The target is an aminotransferase class I/class II large domain-containing protein from a Campylobacterota bacterium, and the sequence used may cover just one domain.

Target sequence: MVRYEIFAKEKGIRYIESYTNFITFLLGSKNSTKISNALLKRGIIVRDLASYGMNAIRITIGDERQNDRFFEEAERLL

The binder is an 87-residue helical miniprotein.

Starting sequence: NPPTKRERKLYSKLSSLLMTLITGYLDDPNAMKNPKVRKIWKKAQKVIDEIIKVSKSKELIRVAKKYKNDPSLEGISEIQKVVMRLL

Predicted structure:
């Protein structure tokens, strides 16, 4: 969780905290469906929340290896 | 016509409350059984009532009236889709 919060803060991304294994990034001017599709092409699965009226992605917090892959790919996209 | 300062404040407050409710449902389909979640919904209902009185958006008023008493994920999402477009 802390790594995801640090990443979001460094990028200026607002987020909704969760006490579960999820975090939601609010993507502002970036389109959540385009970002979700770009991450999928790089093998990273996130949940696009556009169908709920949220320009947001919901990310499952994984183990250290899974998190490393997320940050490696997301750095270029976010 | 862009929303007034009062309208933007109400829309921003409603959107924040609704997004919290949506993520709550995604964490737990039984979220509305939690008293803390019901308090957030009651706050959202109060903002909806004020929006109905003051909003110049006919579309937002229509969807707000339709779903004001529907705490389901679907009803909340319908309101959120409209209010987000006005921000």

The site spans target strands bearing I16, T24, L26 and R58, the loop around S18, and a stretch from L49 to M54 that includes the helical Y52. The binder faces it with helices 1 and 4. Every structure and outcome here is computed rather than measured, with each effect found by comparing predicted interfaces.

## Trial 1: L73→V

L73, on the binder's helix 4, rests against target Y52. Does the L73→V variant lose affinity for the target?

Prediction: No, affinity is about the same. Valine still reaches Y52, so a smaller hydrophobic side chain seems sufficient. L73 stays.

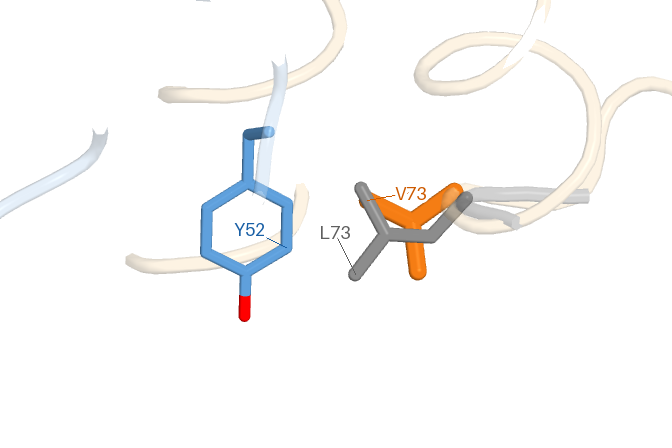
L73→V beside target Y52, with the old side chain gray, the new one orange and target residues blue. In every panel, a dashed line is a polar contact in that particular model; the text counts only contacts that most of the models share.

## Trial 2: T23→V

The binder's T23, on helix 1, lies against target I16 and T24. Does T23→V hurt binding?

Prediction: No, it helps. Valine keeps both contacts, although binder L26 slips off target R58. Swapping a hydroxyl for a methyl probably suits the nonpolar surface of I16. The edit is carried forward.

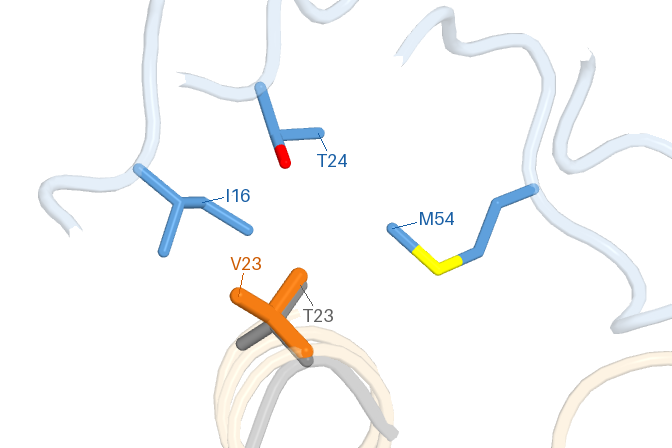
T23→V with target I16, T24 and M54.

## Trial 3: D27→G

D27, on the binder's helix 1, hydrogen-bonds to target S18 and forms a salt bridge with R58. How does D27→G alter the way the binder recognises the target?

Prediction: Recognition worsens sharply, and the binder cannot be placed reliably. Glycine has no side chain to make either bond and may also loosen the helix. D27 stays.

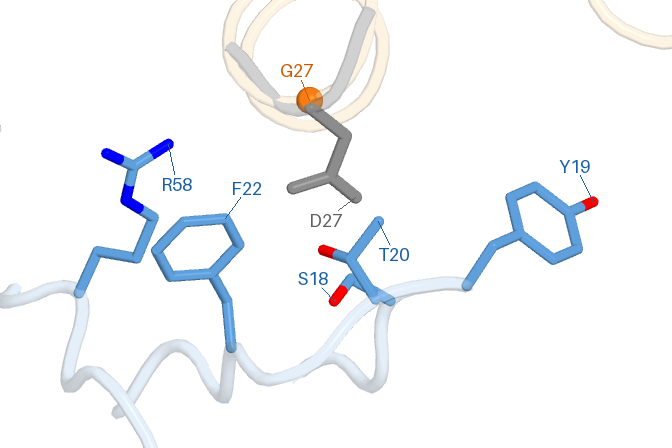
D27→G with target S18, Y19, T20, F22 and R58.

## Trial 4: S77→M

The binder's S77, on helix 4, touches target Y52. Good or bad for binding: S77→M?

Prediction: Bad. Methionine touches the same tyrosine, so the contacts do not explain the loss, though its bulk may fit poorly. S77 stays.

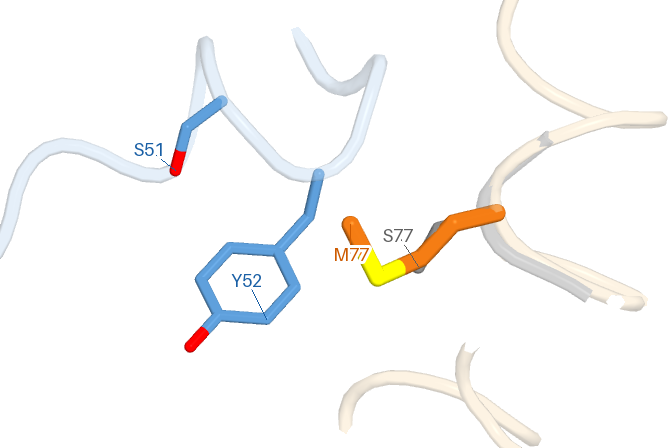
S77→M with target S51 and Y52.

## Trial 5: M19→E

M19, on the binder's helix 1, sits against target L26 and M54. If the M19→E variant were made, would it lose grip on the target?

Prediction: No, its grip would tighten. Glutamate keeps only the M54 contact, but binder L26 regains target R58 and binder K81 now meets target Y52. The benefit may come from this slight resettling of the interface. The edit is carried forward.

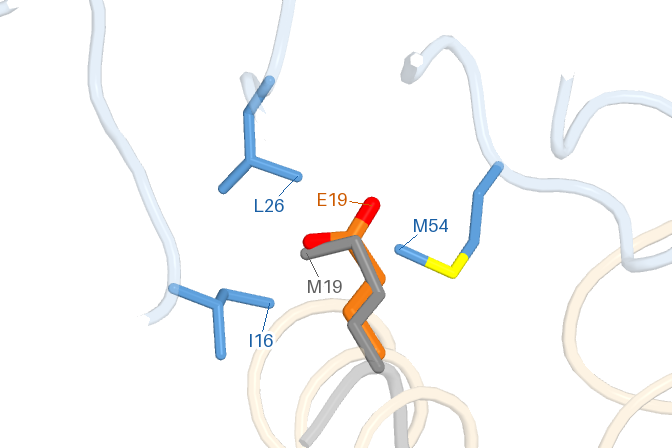
M19→E with target I16, L26 and M54.

## Trial 6: I22→W

The binder's I22, on helix 1, nestles against target Y52 and M54. Suppose I22→W were introduced. What would happen to binding?

Prediction: It would probably weaken greatly. No dependable binding mode emerges, perhaps because the indole ring is too large for the space. I22 stays.

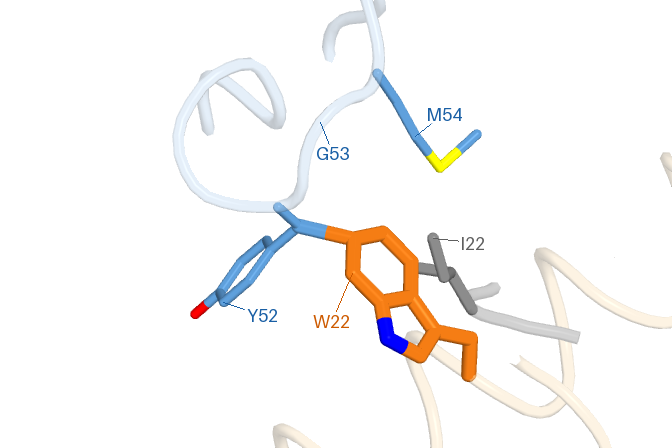
I22→W with target Y52, G53 and M54.

## Trial 7: E19→N

The binder's E19 leans on target M54. Does the E19→N variant lose affinity?

Prediction: Yes, affinity is lost. Asparagine still touches M54, but binder Q80 loses its hydrogen bond to the backbone of target G53. Glutamate's length, charge or better fit to a helix may matter. E19 stays.

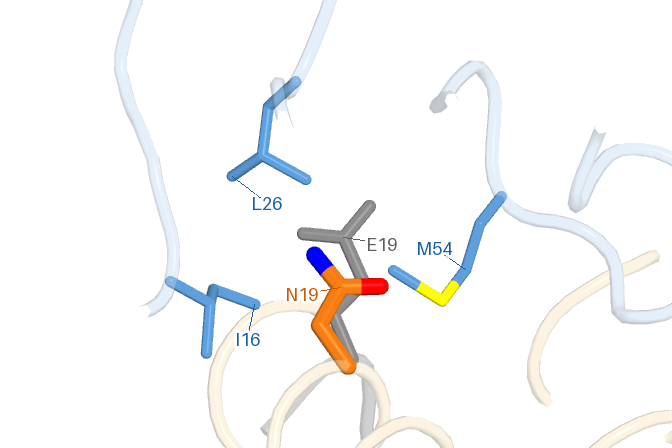
E19→N with target I16, L26 and M54.

## Trial 8: D27→T

In the best design so far, binder D27 hydrogen-bonds to target S18 and T20 and pairs with R58. Does D27→T hurt binding?

Prediction: Yes, badly, leaving the binder's position uncertain. Threonine can form hydrogen bonds but has no charge to offer R58, a likely cause. D27 stays.

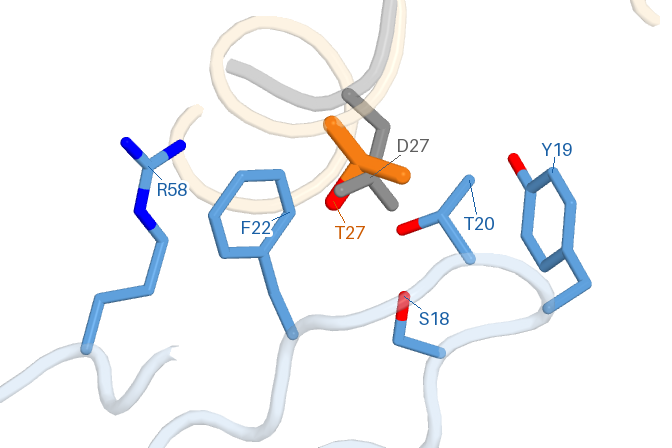
D27→T with target S18, Y19, T20, F22 and R58.

## Trial 9: G24→R + I40→R

Neither G24 on the binder's helix 1 nor I40 on helix 2 makes lasting contact with the target. How does G24→R + I40→R alter recognition?

Prediction: Recognition improves. R24 hydrogen-bonds to the backbone of target E17 and to Y19, and also lies against that tyrosine. R40 stays clear of the target. Binder D27 trades its bond to target T20 for closer packing on S18. The new contacts point to R24, but neither edit is tested alone. Both are carried forward.

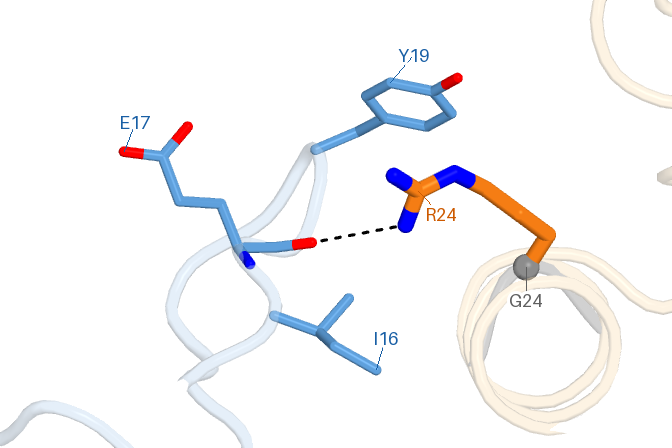
G24→R with target I16, E17 and Y19.

## Trial 10: T20→V

The binder's T20, on helix 1, only grazes target I16. Good or bad for binding: T20→V?

Prediction: Neither, really. Valine settles against I16, and the backbone of binder L26 gains a hydrogen bond to target R58, yet these additions bring no clear benefit. The binder keeps T20.

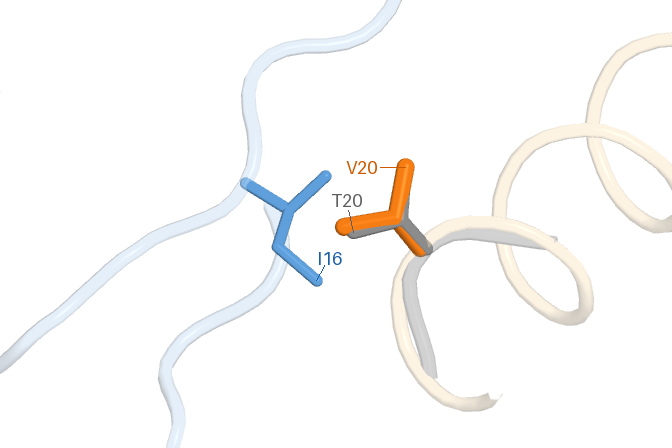
T20→V with target I16.

## Trial 11: D27→V

Binder D27 presses on and hydrogen-bonds to target S18 while pairing with R58. If the D27→V variant were made, would it lose grip?

Prediction: Yes, its grip would loosen greatly. Valine touches target F22 instead. Binder R24 loses its bond to target E17, and binder L26 leaves R58. A hydrophobic contact apparently cannot replace the polar network. D27 stays.

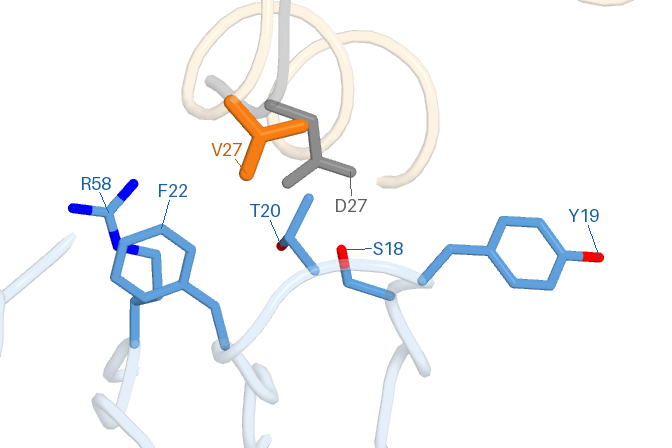
D27→V with target S18, Y19, T20, F22 and R58.

## Trial 12: Q80→L

Q80, on the binder's helix 4, rests on target G53 and hydrogen-bonds to its backbone. Suppose Q80→L were introduced. What would happen to binding?

Prediction: It would probably weaken. Leucine touches both G53 and M54, but the extra packing seems not to repay the lost hydrogen bond. Q80 stays.

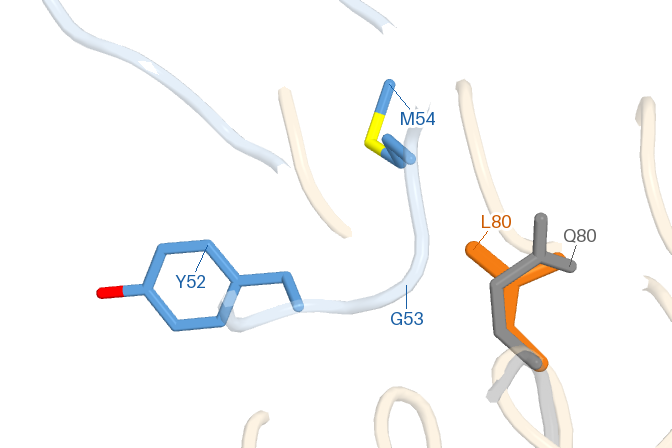
Q80→L with target Y52, G53 and M54.

## Trial 13: R24→H

Binder R24 hydrogen-bonds to the target's E17 backbone and to Y19, and lies along that tyrosine. Does the R24→H variant lose affinity?

Prediction: Yes, affinity falls. Histidine merely brushes Y19 and is probably too short to make arginine's bonds. Binder D27 shifts its packing from target S18 to T20, and the backbone of binder L26 gains a bond to R58. R24 stays.

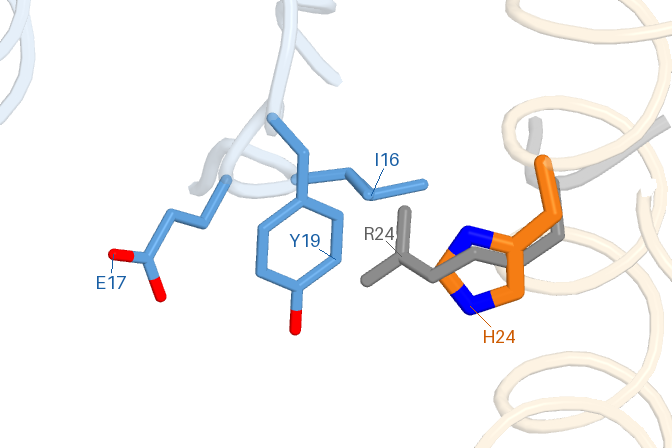
R24→H with target I16, E17 and Y19.

## Trial 14: R24→I

Binder R24 again starts out bonded to target E17 and Y19. Does R24→I hurt binding?

Prediction: Yes, severely. Isoleucine finds no stable contact, and packing fades between binder L26 and target R58 and between binder D27 and target S18. This position seems to need both reach and hydrogen-bond donors. R24 stays.

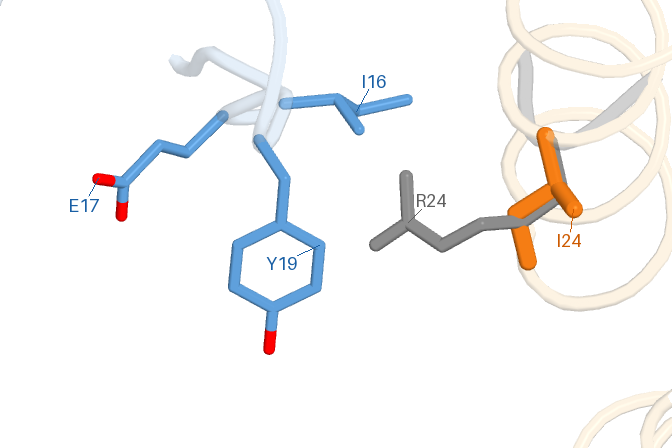
R24→I with target I16, E17 and Y19.

## Trial 15: S16→D + Q80→L

The binder's S16, on helix 1, has no regular target partner, while its Q80 touches and hydrogen-bonds to target G53. How does S16→D + Q80→L alter recognition?

Prediction: Recognition is essentially unchanged. D16 forms a salt bridge with target R14, L80 touches G53 and M54, and binder S77 gains a bond to the backbone of target Y52. Since Q80→L alone is unfavorable, S16→D appears to offset it, plausibly through the salt bridge. Neither edit is kept.

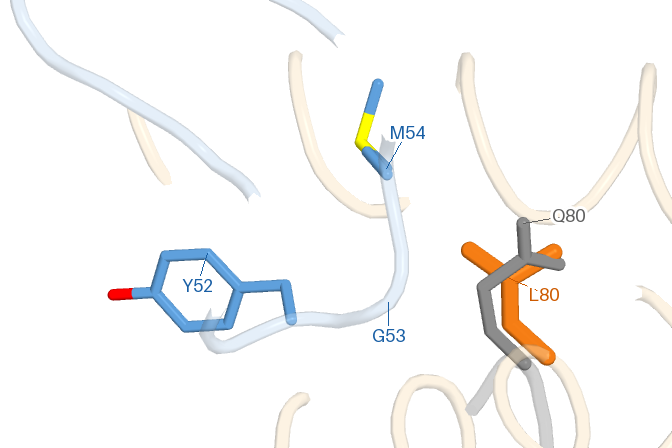
Q80→L with target Y52, G53 and M54.

## Trial 16: D27→N + N34→H

Binder D27 engages target S18 and R58, and N34, in a binder loop, skims target Y19. Good or bad for binding: D27→N + N34→H?

Prediction: Very bad. N27 hydrogen-bonds to S18 and R58 and touches F22, but cannot form a salt bridge. H34 holds no contact. Among other shifts, binder R24 loses target E17 and binder K81 leaves target Y52. The missing charge is a plausible cause, though H34 may contribute. Neither edit is kept.

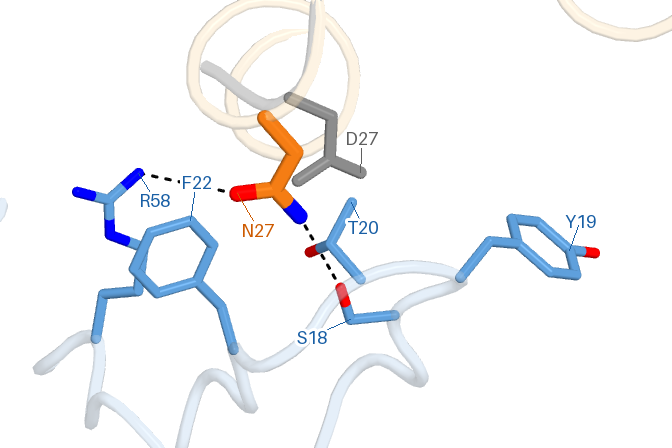
D27→N with target S18, Y19, T20, F22 and R58.

## Trial 17: V23→T + D27→E

Binder V23 sits against target I16 and T24, and binder D27 bonds to target S18 and R58. If the V23→T + D27→E variant were made, would it lose grip?

Prediction: Yes, its grip would loosen greatly, with no trustworthy placement of the binder. V23→T reverses an earlier gain, and glutamate, though still acidic, may be too long to fit. Their shares cannot be separated, and neither is kept.

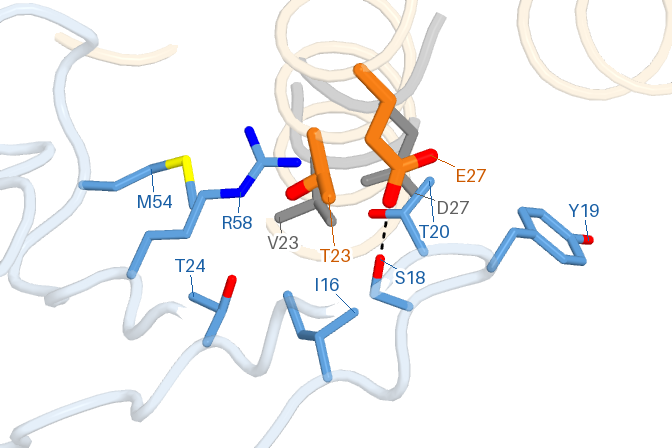
V23→T + D27→E with target I16, S18, Y19, T20, T24, M54 and R58.

## Trial 18: E19→D + N34→L

Binder E19 rests on target M54, and binder N34 lightly touches target Y19. Suppose E19→D + N34→L were introduced. What would happen to binding?

Prediction: It would probably weaken greatly, and no convincing complex forms. Aspartate keeps the charge but, like asparagine, is shorter and less suited to a helix. Leucine could also disturb the loop, so the cause remains open. Neither edit is kept.

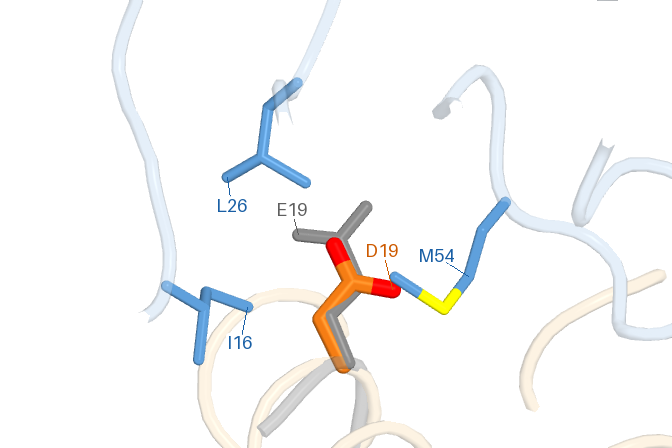
E19→D, with the variant laid onto the earlier design's pose, beside target I16, L26 and M54.

## What the predictions favor

The best design overall comes from trial 9 and carries M19→E + T23→V + G24→R + I40→R. It is predicted to bind far better than the starting design, with a confidently modelled interface.

Final sequence: NPPTKRERKLYSKLSSLLETLIVRYLDDPNAMKNPKVRKRWKKAQKVIDEIIKVSKSKELIRVAKKYKNDPSLEGISEIQKVVMRLL

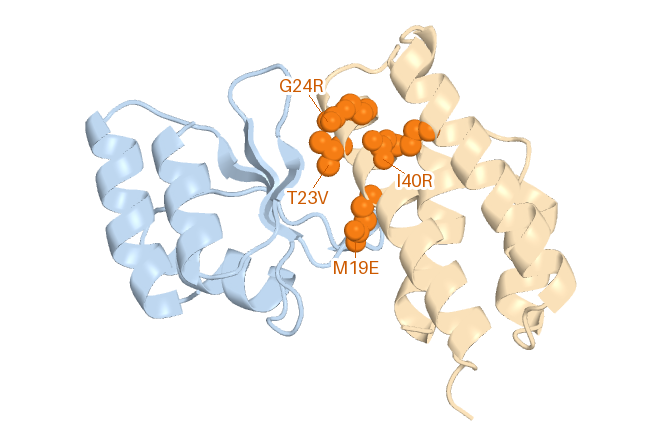
The final complex, with the target pale blue, the binder pale orange and side chains that differ from the start as orange spheres.

On the polar side of the site, the predictions favor aspartate at binder position 27, joining target S18 and R58. Every variant that replaces it fares far worse, although the asparagine and glutamate variants carry second edits. Position 24 favors arginine, long enough to hydrogen-bond to target E17 and Y19.

The nonpolar contacts favor modest side chains on the binder: valine at 23 against target I16 and T24, isoleucine at 22 against Y52 and M54, and leucine at 26, present throughout, against L49, Y52 and R58. Beside target M54, position 19 does best with glutamate.

On helix 4, leucine or valine at 73 and a small serine at 77 suit target Y52. Glutamine at 80 bonds to the backbone of target G53, with binder K81 resting alongside. An acid at binder position 16 may help by reaching target R14, but it is untested alone.

The predictions argue against extra bulk at 22 or 77, shorter side chains at 19 or 24, and trading the polar bonds at 24, 27 or 80 for hydrophobic side chains.